Designing a nanobody against a DPANN ribonuclease H

The binder, a nanobody, covers a largely hydrophobic helical surface near the C-terminus of ribonuclease H from the DPANN group, along with part of a neighbouring strand.

Target sequence: MMKKNVLEIATDGACSGNPGQMGLGVVISENGRVVRRISKPAGFGTNNRAEYLAIILALKEALKLGADSVKITSDSQLVIMQITGKYRIKSDELRKLKEEADSLAKKFREVKFRWVGREENFMADALAKAASMML

Starting binder: QVQLVESGGGLVQAGGSLRLSCAASGSNLSNYIWGWYRQAPGKQRELVAAIVSPDQTLYADSVKGRFTLSRDNAKNTVYLQMNSLKPEDTAVYYCNVVSKKEYWGQGTQVTVSS

Predicted structure:
Amino acid sequence: MMKKNVLEIATDGACSGNPGQMGLGVVISENGRVVRRISKPAGFGTNNRAEYLAIILALKEALKLGADSVKITSDSQLVIMQITGKYRIKSDELRKLKEEADSLAKKFREVKFRWVGREENFMADALAKAASMML
Amino acid sequence: QVQLVESGGGLVQAGGSLRLSCAASGSNLSNYIWGWYRQAPGKQRELVAAIVSPDQTLYADSVKGRFTLSRDNAKNTVYLQMNSLKPEDTAVYYCNVVSKKEYWGQGTQVTVSS
């Protein structure tokens, strides 16, 4: 008898300027209920770097929580399309970040990535923006 | 739908204090993200302080030790106590609440004269 431990995770990366101070926002839900919120400064970088780092943080936290499968949402079309293989990655930096995300994702039975509109990602956005503005 | 009403702004001399209030109409908002942001003329809006979880409050470095954010869940209200005010704190201060939707107040002016 096997049961599935599925987490739904919303992510956002924010940057005060581009490049600028990065902030990461992660909202972890289980069965429609928020169980964890993360607002974390992430140093200096770009919007796209912050978006990747937020997804990487989400995968790491899901592993700590013992999740079997995860559904990750982001409002970054570029990053979601790169991670799912639909867009080419020309930046060496972003390619390394995708490789890290891929390595983490292999530790789950299943990882799904979904692009959503900004109106469906307000809490993760607020967490990321708050962290990016703390300096 | 949530409506936010800020109050407590005004004119004060440098070194003085003000207390801003943000009262929210609507259902229980105790688990939402509450924040204060400010925007001075010619500058971008910046975070001042935010309650991002039940046990985590963030402050901008420029206000740490001078400003204190607190919440009264029974009244659906947050307060920003602003001490040792400086002319650089002059701005319109906005209350912000986030859940599945984002809500902003109309702003309250704080002016610190030298």
């Amino acid at each position: 008898m096997m049961k599935k431990n599925v987490l739904e995770i919303a992510t956002d990366g924010a940057c005060s300027g581009n490049p600028g101070q990065m902030g990461l926002g992660v909202v972890i839900s289980e069965n429609g209920r928020v169980v964890r919120r993360i607002s974390k400064p992430a140093g200096f970088g770009t919007n796209n770097r912050a978006e990747y780092l937020a997804i990487i943080l989400a995968l790491k936290e899901a592993l700590k929580l013992g999740a079997d499968s995860v559904k990750i949402t982001s409002d970054s079309q570029l990053v979601i399309m790169q991670i799912t293989g639909k867009y080419r990655i020309k930046s060496d930096e972003l390619r390394k970040l995708k490789e890290e995300a891929d390595s983490l994702a292999k530790k789950f039975r299943e990882v799904k990535f979904r692009w959503v509109g900004r109106e469906e990602n307000f809490m993760a956005d607020a967490l990321a923006k708050a962290a990016s503005m703390m300096l | 739908q949530v409506q936010l009403v800020e109050s407590g702004g005004g004119l004060v001399q440098a070194g003085g204090s003000l207390r801003l209030s943000c009262a929210a109409s609507g259902s229980n908002l105790s688990n939402y993200i509450w924040g204060w942001y400010r925007q001075a003329p010619g500058k971008q809006r910046e975070l001042v302080a935010a309650i991002v979880s039940p046990d985590q409050t963030l402050y901008a470095d420029s206000v740490k030790g001078r400003f204190t954010l607190s919440r009264d869940n029974a009244k659906n209200t947050v307060y920003l106590q602003m001490n040792s005010l400086k002319p650089e704190d002059t701005a319109v201060y906005y209350c912000n609440v986030v859940s599945k939707k984002e809500y902003w107040g109309q702003g309250t002016q704080v002016t610190v004269s030298s």

Numbering runs sequentially along each chain, not by an antibody scheme. All structures and effects here come from comparing computed models, not from measurement. Each mutant is built on, and judged against, the best design so far, called the baseline.

1. What does Y59W do to the predicted strength of the complex? It strengthens it, and Trp59 joins the baseline. Either ring at this CDR2 position only grazes target Met134, so the gain may be indirect. In the binder's framework, Glu46 now meets target Leu135, while Leu47 trades Ala130 for Met134 and forms a backbone hydrogen bond with Met133. Binder Glu102 loses target Phe122.

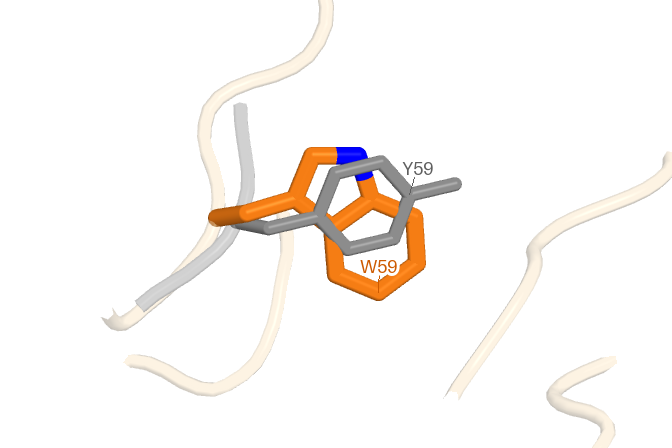
Y59W, old binder overlaid on the new pose, with the old side chain gray, the new one orange and no target residues (blue elsewhere) near enough to draw. Here and below, any dashes link polar atoms that lie close in one sampled model; the text counts only contacts that most of the models share.

2. Is L58V predicted to make the binder stick better? No, it binds worse in the model. In CDR2, Leu58 lies against target Ala130, Ala131 and Met134, whereas the shorter, branched valine reaches only Met134. The framework contacts just gained also disappear.

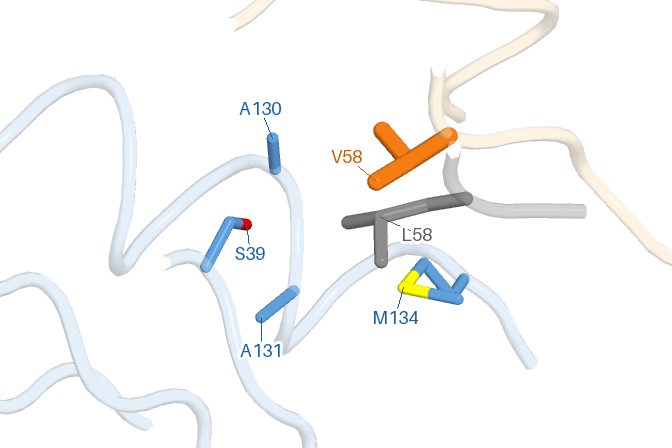
L58V beside target Ser39, Ala130, Ala131 and Met134.

3. Is L58W expected to be beneficial, detrimental or neutral? Strongly detrimental. Leucine's three contacts give way to a binder that cannot be placed reliably, perhaps because the indole is too bulky to fit against the helix.

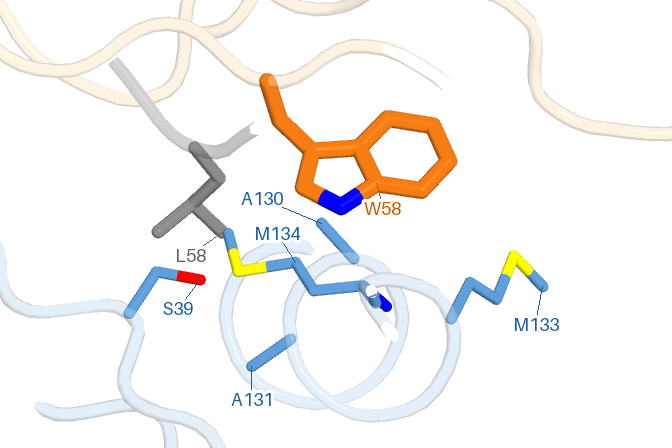
L58W beside target Ser39, Ala130, Ala131, Met133 and Met134.

4. Suppose L58A were present: would the modelled binder be poorer? No, better, and Ala58 is kept. It touches target Ala130, Met133 and Met134, giving up Ala131. Binder Gln56, Val98 and Glu102 gain Met134, Met123 and Phe122 respectively, while Ile33, Tyr37 and Glu46 each lose a contact. A methyl group may let the binder settle differently, though valine's result shows that shrinking alone is not enough.

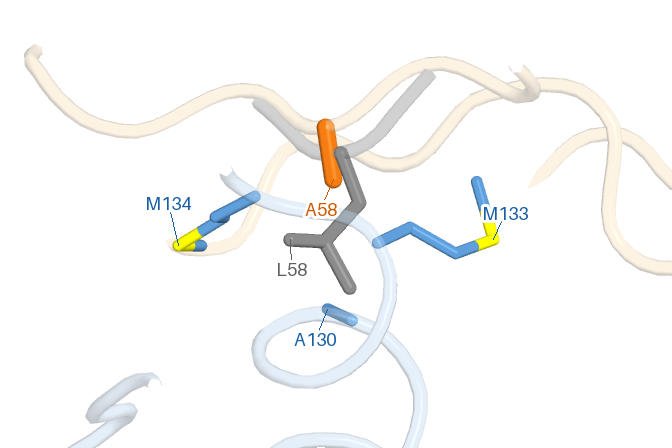
L58A, old binder overlaid on the new pose, with target Ala130, Met133 and Met134.

5. How does A50G+S99V affect the computed complex? It weakens it greatly, leaving no dependable pose. In the baseline, Ala50 in CDR2 only brushes target Ala130, and Ser99 in CDR3 brushes Phe122 and Met123. Such light contacts do not explain the loss, and neither substitution can be singled out.

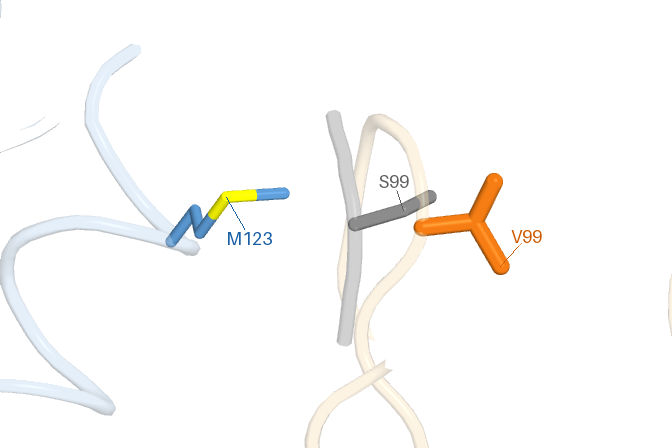
S99V, overlaid on the earlier pose, with target Met123.

6. Does Y32L+E102Y improve predicted binding? No, it worsens it. In CDR1, Leu32 remains as marginal to target Arg37 as the tyrosine was. In CDR3, Tyr102 keeps glutamate's contact with target Phe122 and adds a hydrogen bond to Asp125, but binder Ala58 loses Met133. An extra hydrogen bond does not guarantee a better design.

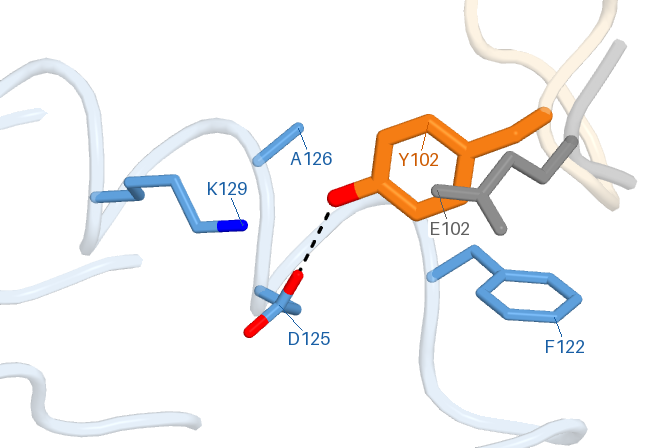
E102Y beside target Phe122, Asp125, Ala126 and Lys129.

7. Would the model call V52H helpful, harmful or neutral? Very harmful. The backbone of Val52, in CDR2, hydrogen-bonds to target Arg37 in the baseline, but with histidine no convincing arrangement emerges. The larger, polar ring may fit poorly beside target Leu127.

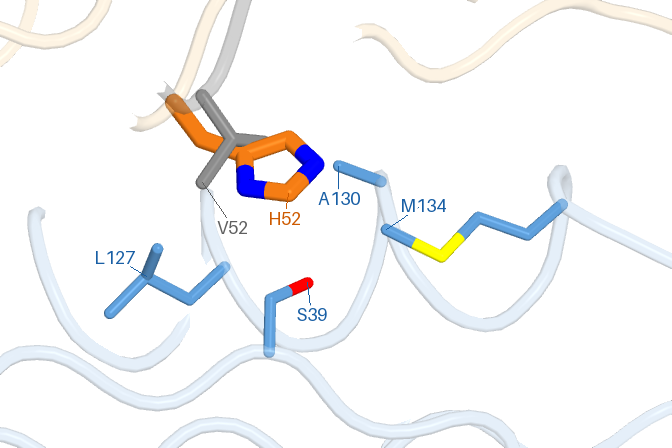
V52H beside target Ser39, Leu127, Ala130 and Met134.

8. With Q56L, would predicted binding suffer? Yes, greatly. Gln56 in CDR2 rests on target Met134 and hydrogen-bonds to the backbone of Ser39. Leucine keeps the greasy contact but cannot make that bond, which probably helps anchor the loop. Binder Ala58 also loses Met133.

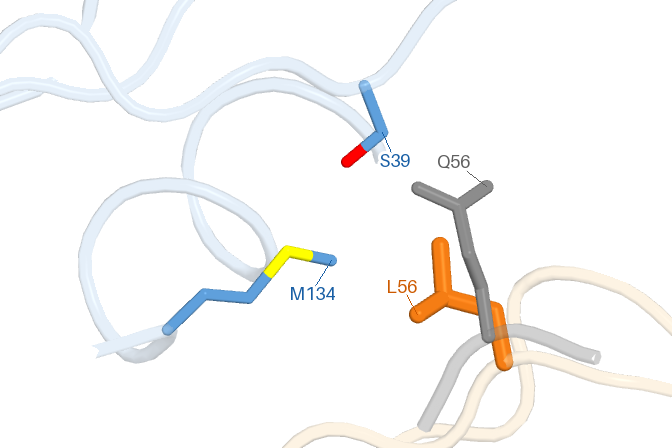
Q56L beside target Ser39 and Met134.

9. What does Y32E+E102Q do to the modelled complex? It strengthens it, and both substitutions enter the baseline. Where Tyr32 hardly reached target Arg37, Glu32 forms a salt bridge, while Gln102 keeps the contact with Phe122. Binder Ile33 gains Arg37, although it and Val98 lose target Ala126. The charge pair is a plausible cause, but neither substitution is tested alone.

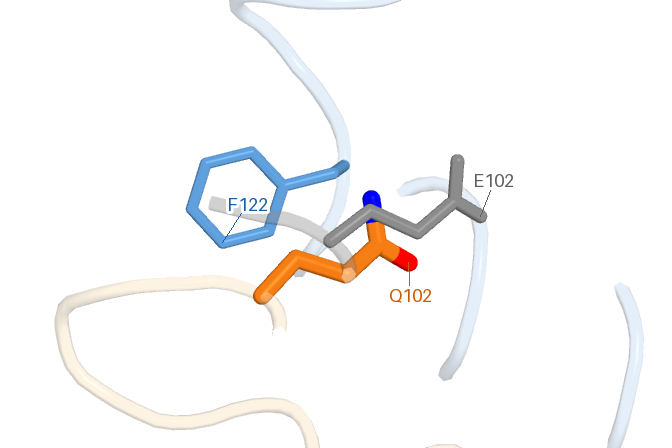
E102Q beside target Phe122.

10. Is A58W expected to tighten binding? No, it makes it far worse. Alanine's fit against target Ala130, Met133 and Met134 is replaced by an uncertain pose. As with L58W, the large ring probably lacks room.

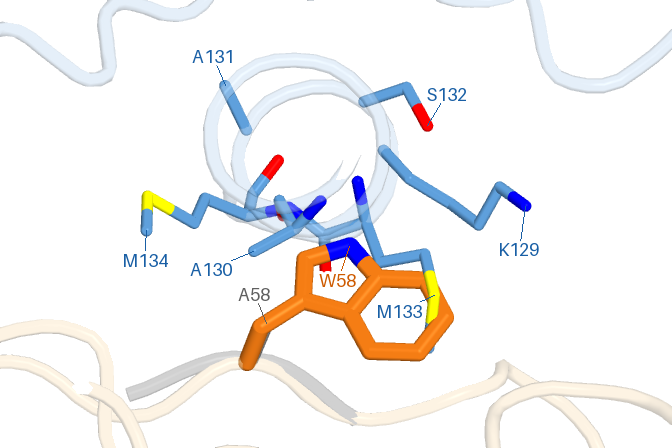
A58W, overlaid on the earlier pose, with target Lys129 through Met134.

11. Is Q56E a predicted gain, a loss or neither? A loss. Glutamate has nearly glutamine's shape but only skims target Ser39 and Met134, and binder Ala58 loses Met134 too. The Ser39 hydrogen bond is gone, as with leucine, suggesting that it needs the amide's donor group.

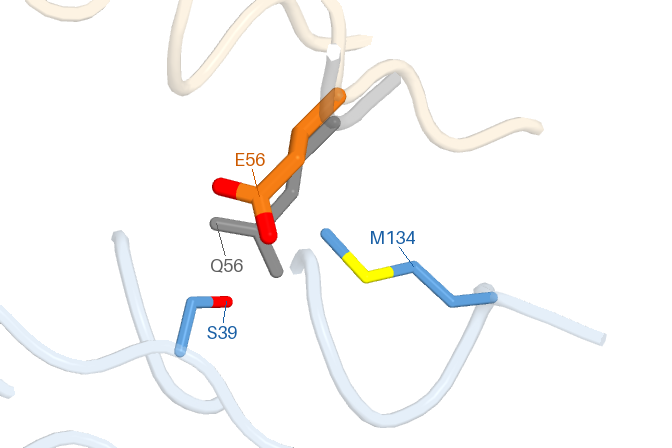
Q56E beside target Ser39 and Met134.

12. If the binder carried V98S, would its computed affinity fall? Yes. Val98 in CDR3 covers target Phe122 and Met123, while the smaller, polar serine keeps only Phe122. Binder Ile33 shifts from Arg37 to Ala126, and the Glu32 salt bridge breaks, so this hydrophobic contact may also help position CDR1.

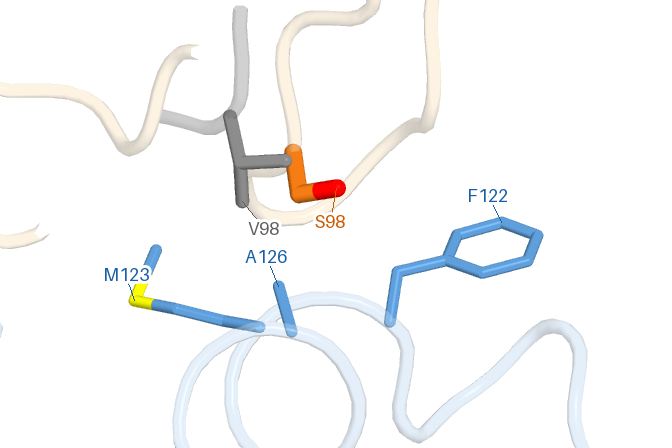
V98S beside target Phe122, Met123 and Ala126.

13. What becomes of the predicted complex with A50W+V98W? It is much weaker, with no trustworthy pose. Tryptophans replace an alanine that skirts target Ala130 and a valine seated on Phe122 and Met123. Crowding is likely, but either ring or both could be responsible.

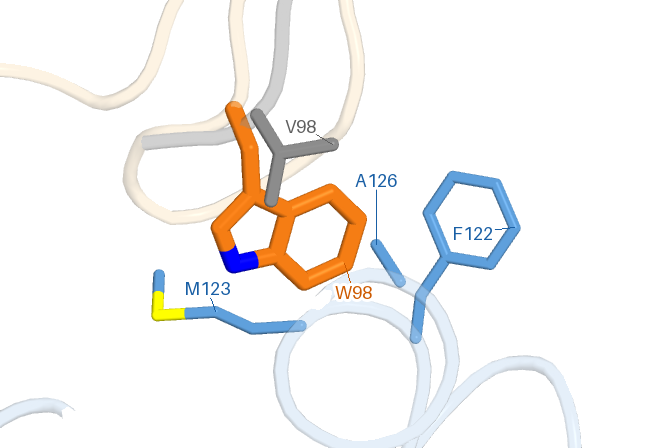
V98W beside target Phe122, Met123 and Ala126.

14. Does N31I+I33V give a better hold in the model? No, a far worse one. In CDR1, Ile31 loses the backbone hydrogen bond that Asn31 makes to target Arg37 and finds no stable partner. Val33 keeps Leu127 but, unlike isoleucine, misses Arg37. New Arg37 contacts, packing by binder Glu32 and a backbone hydrogen bond from Val52, do not compensate. The two effects cannot be separated.

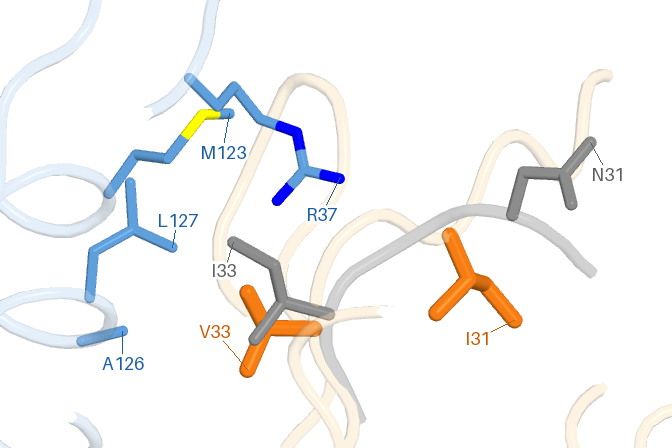
N31I+I33V beside target Arg37, Met123, Ala126 and Leu127.

15. Is N31D predicted to be beneficial, detrimental or neutral? Neutral, so Asn31 stays. Aspartate preserves the hydrogen bond to target Arg37, which uses the binder's backbone, and its charge brings no new salt bridge.

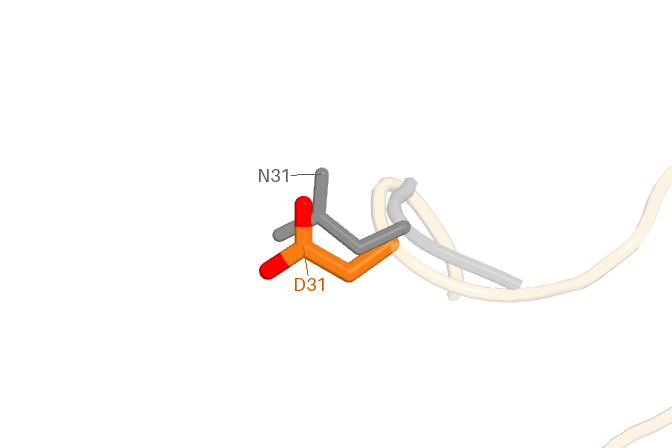
N31D, with no target residue near enough to draw.

16. Suppose A58L were introduced: would the modelled binder be poorer? Yes, much poorer. Alanine's contacts with target Ala130, Met133 and Met134 yield to an unresolved pose. Leucine is accommodated in the starting design, so its fit seems to depend on the other substitutions, though the contacts do not show how.

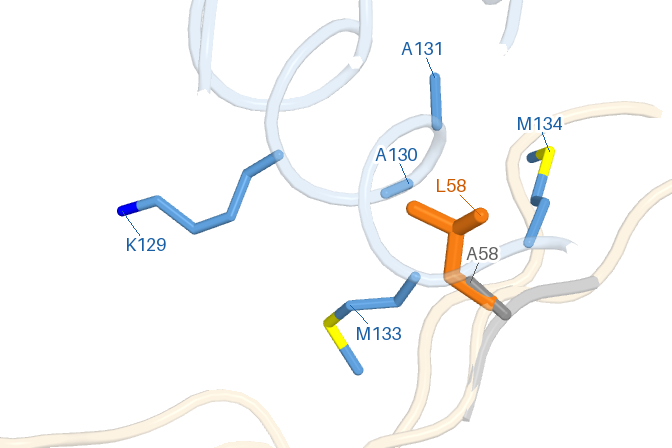
A58L, overlaid on the earlier pose, with target Lys129, Ala130, Ala131, Met133 and Met134.

The best design carries Y32E+L58A+Y59W+E102Q. It has a confidently modelled interface and is predicted to bind far better than the start.

Final binder: QVQLVESGGGLVQAGGSLRLSCAASGSNLSNEIWGWYRQAPGKQRELVAAIVSPDQTAWADSVKGRFTLSRDNAKNTVYLQMNSLKPEDTAVYYCNVVSKKQYWGQGTQVTVSS

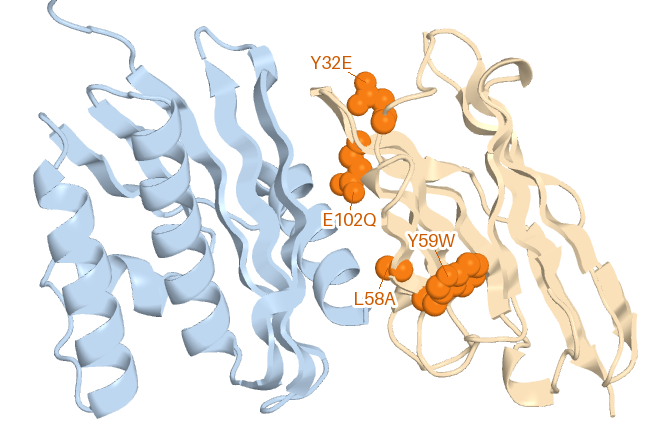
The final complex, target pale blue and binder pale orange, with side chains that differ from the start as orange spheres.

Along the target's helical surface, the predictions favor modest hydrophobic side chains: binder Ala58 against Ala130, Met133 and Met134, Val98 against Phe122 and Met123, Ile33 and Val52 against Leu127, and Leu47 against Lys129 and Met133. Gln102 also rests on Phe122, while tryptophan suits peripheral position 59.

Along the strand, they favor polar partners: Gln56 for the backbone of target Ser39, and, for Arg37, an acidic residue at 32 plus a backbone hydrogen bond from asparagine or aspartate at 31. They disfavor anything tested larger than alanine at 58, histidine at 52, serine at 98 and loss of the amide at 56. The paired changes at 50 and 98, 50 and 99, and 31 and 33 are also best avoided, as is Y32L+E102Y.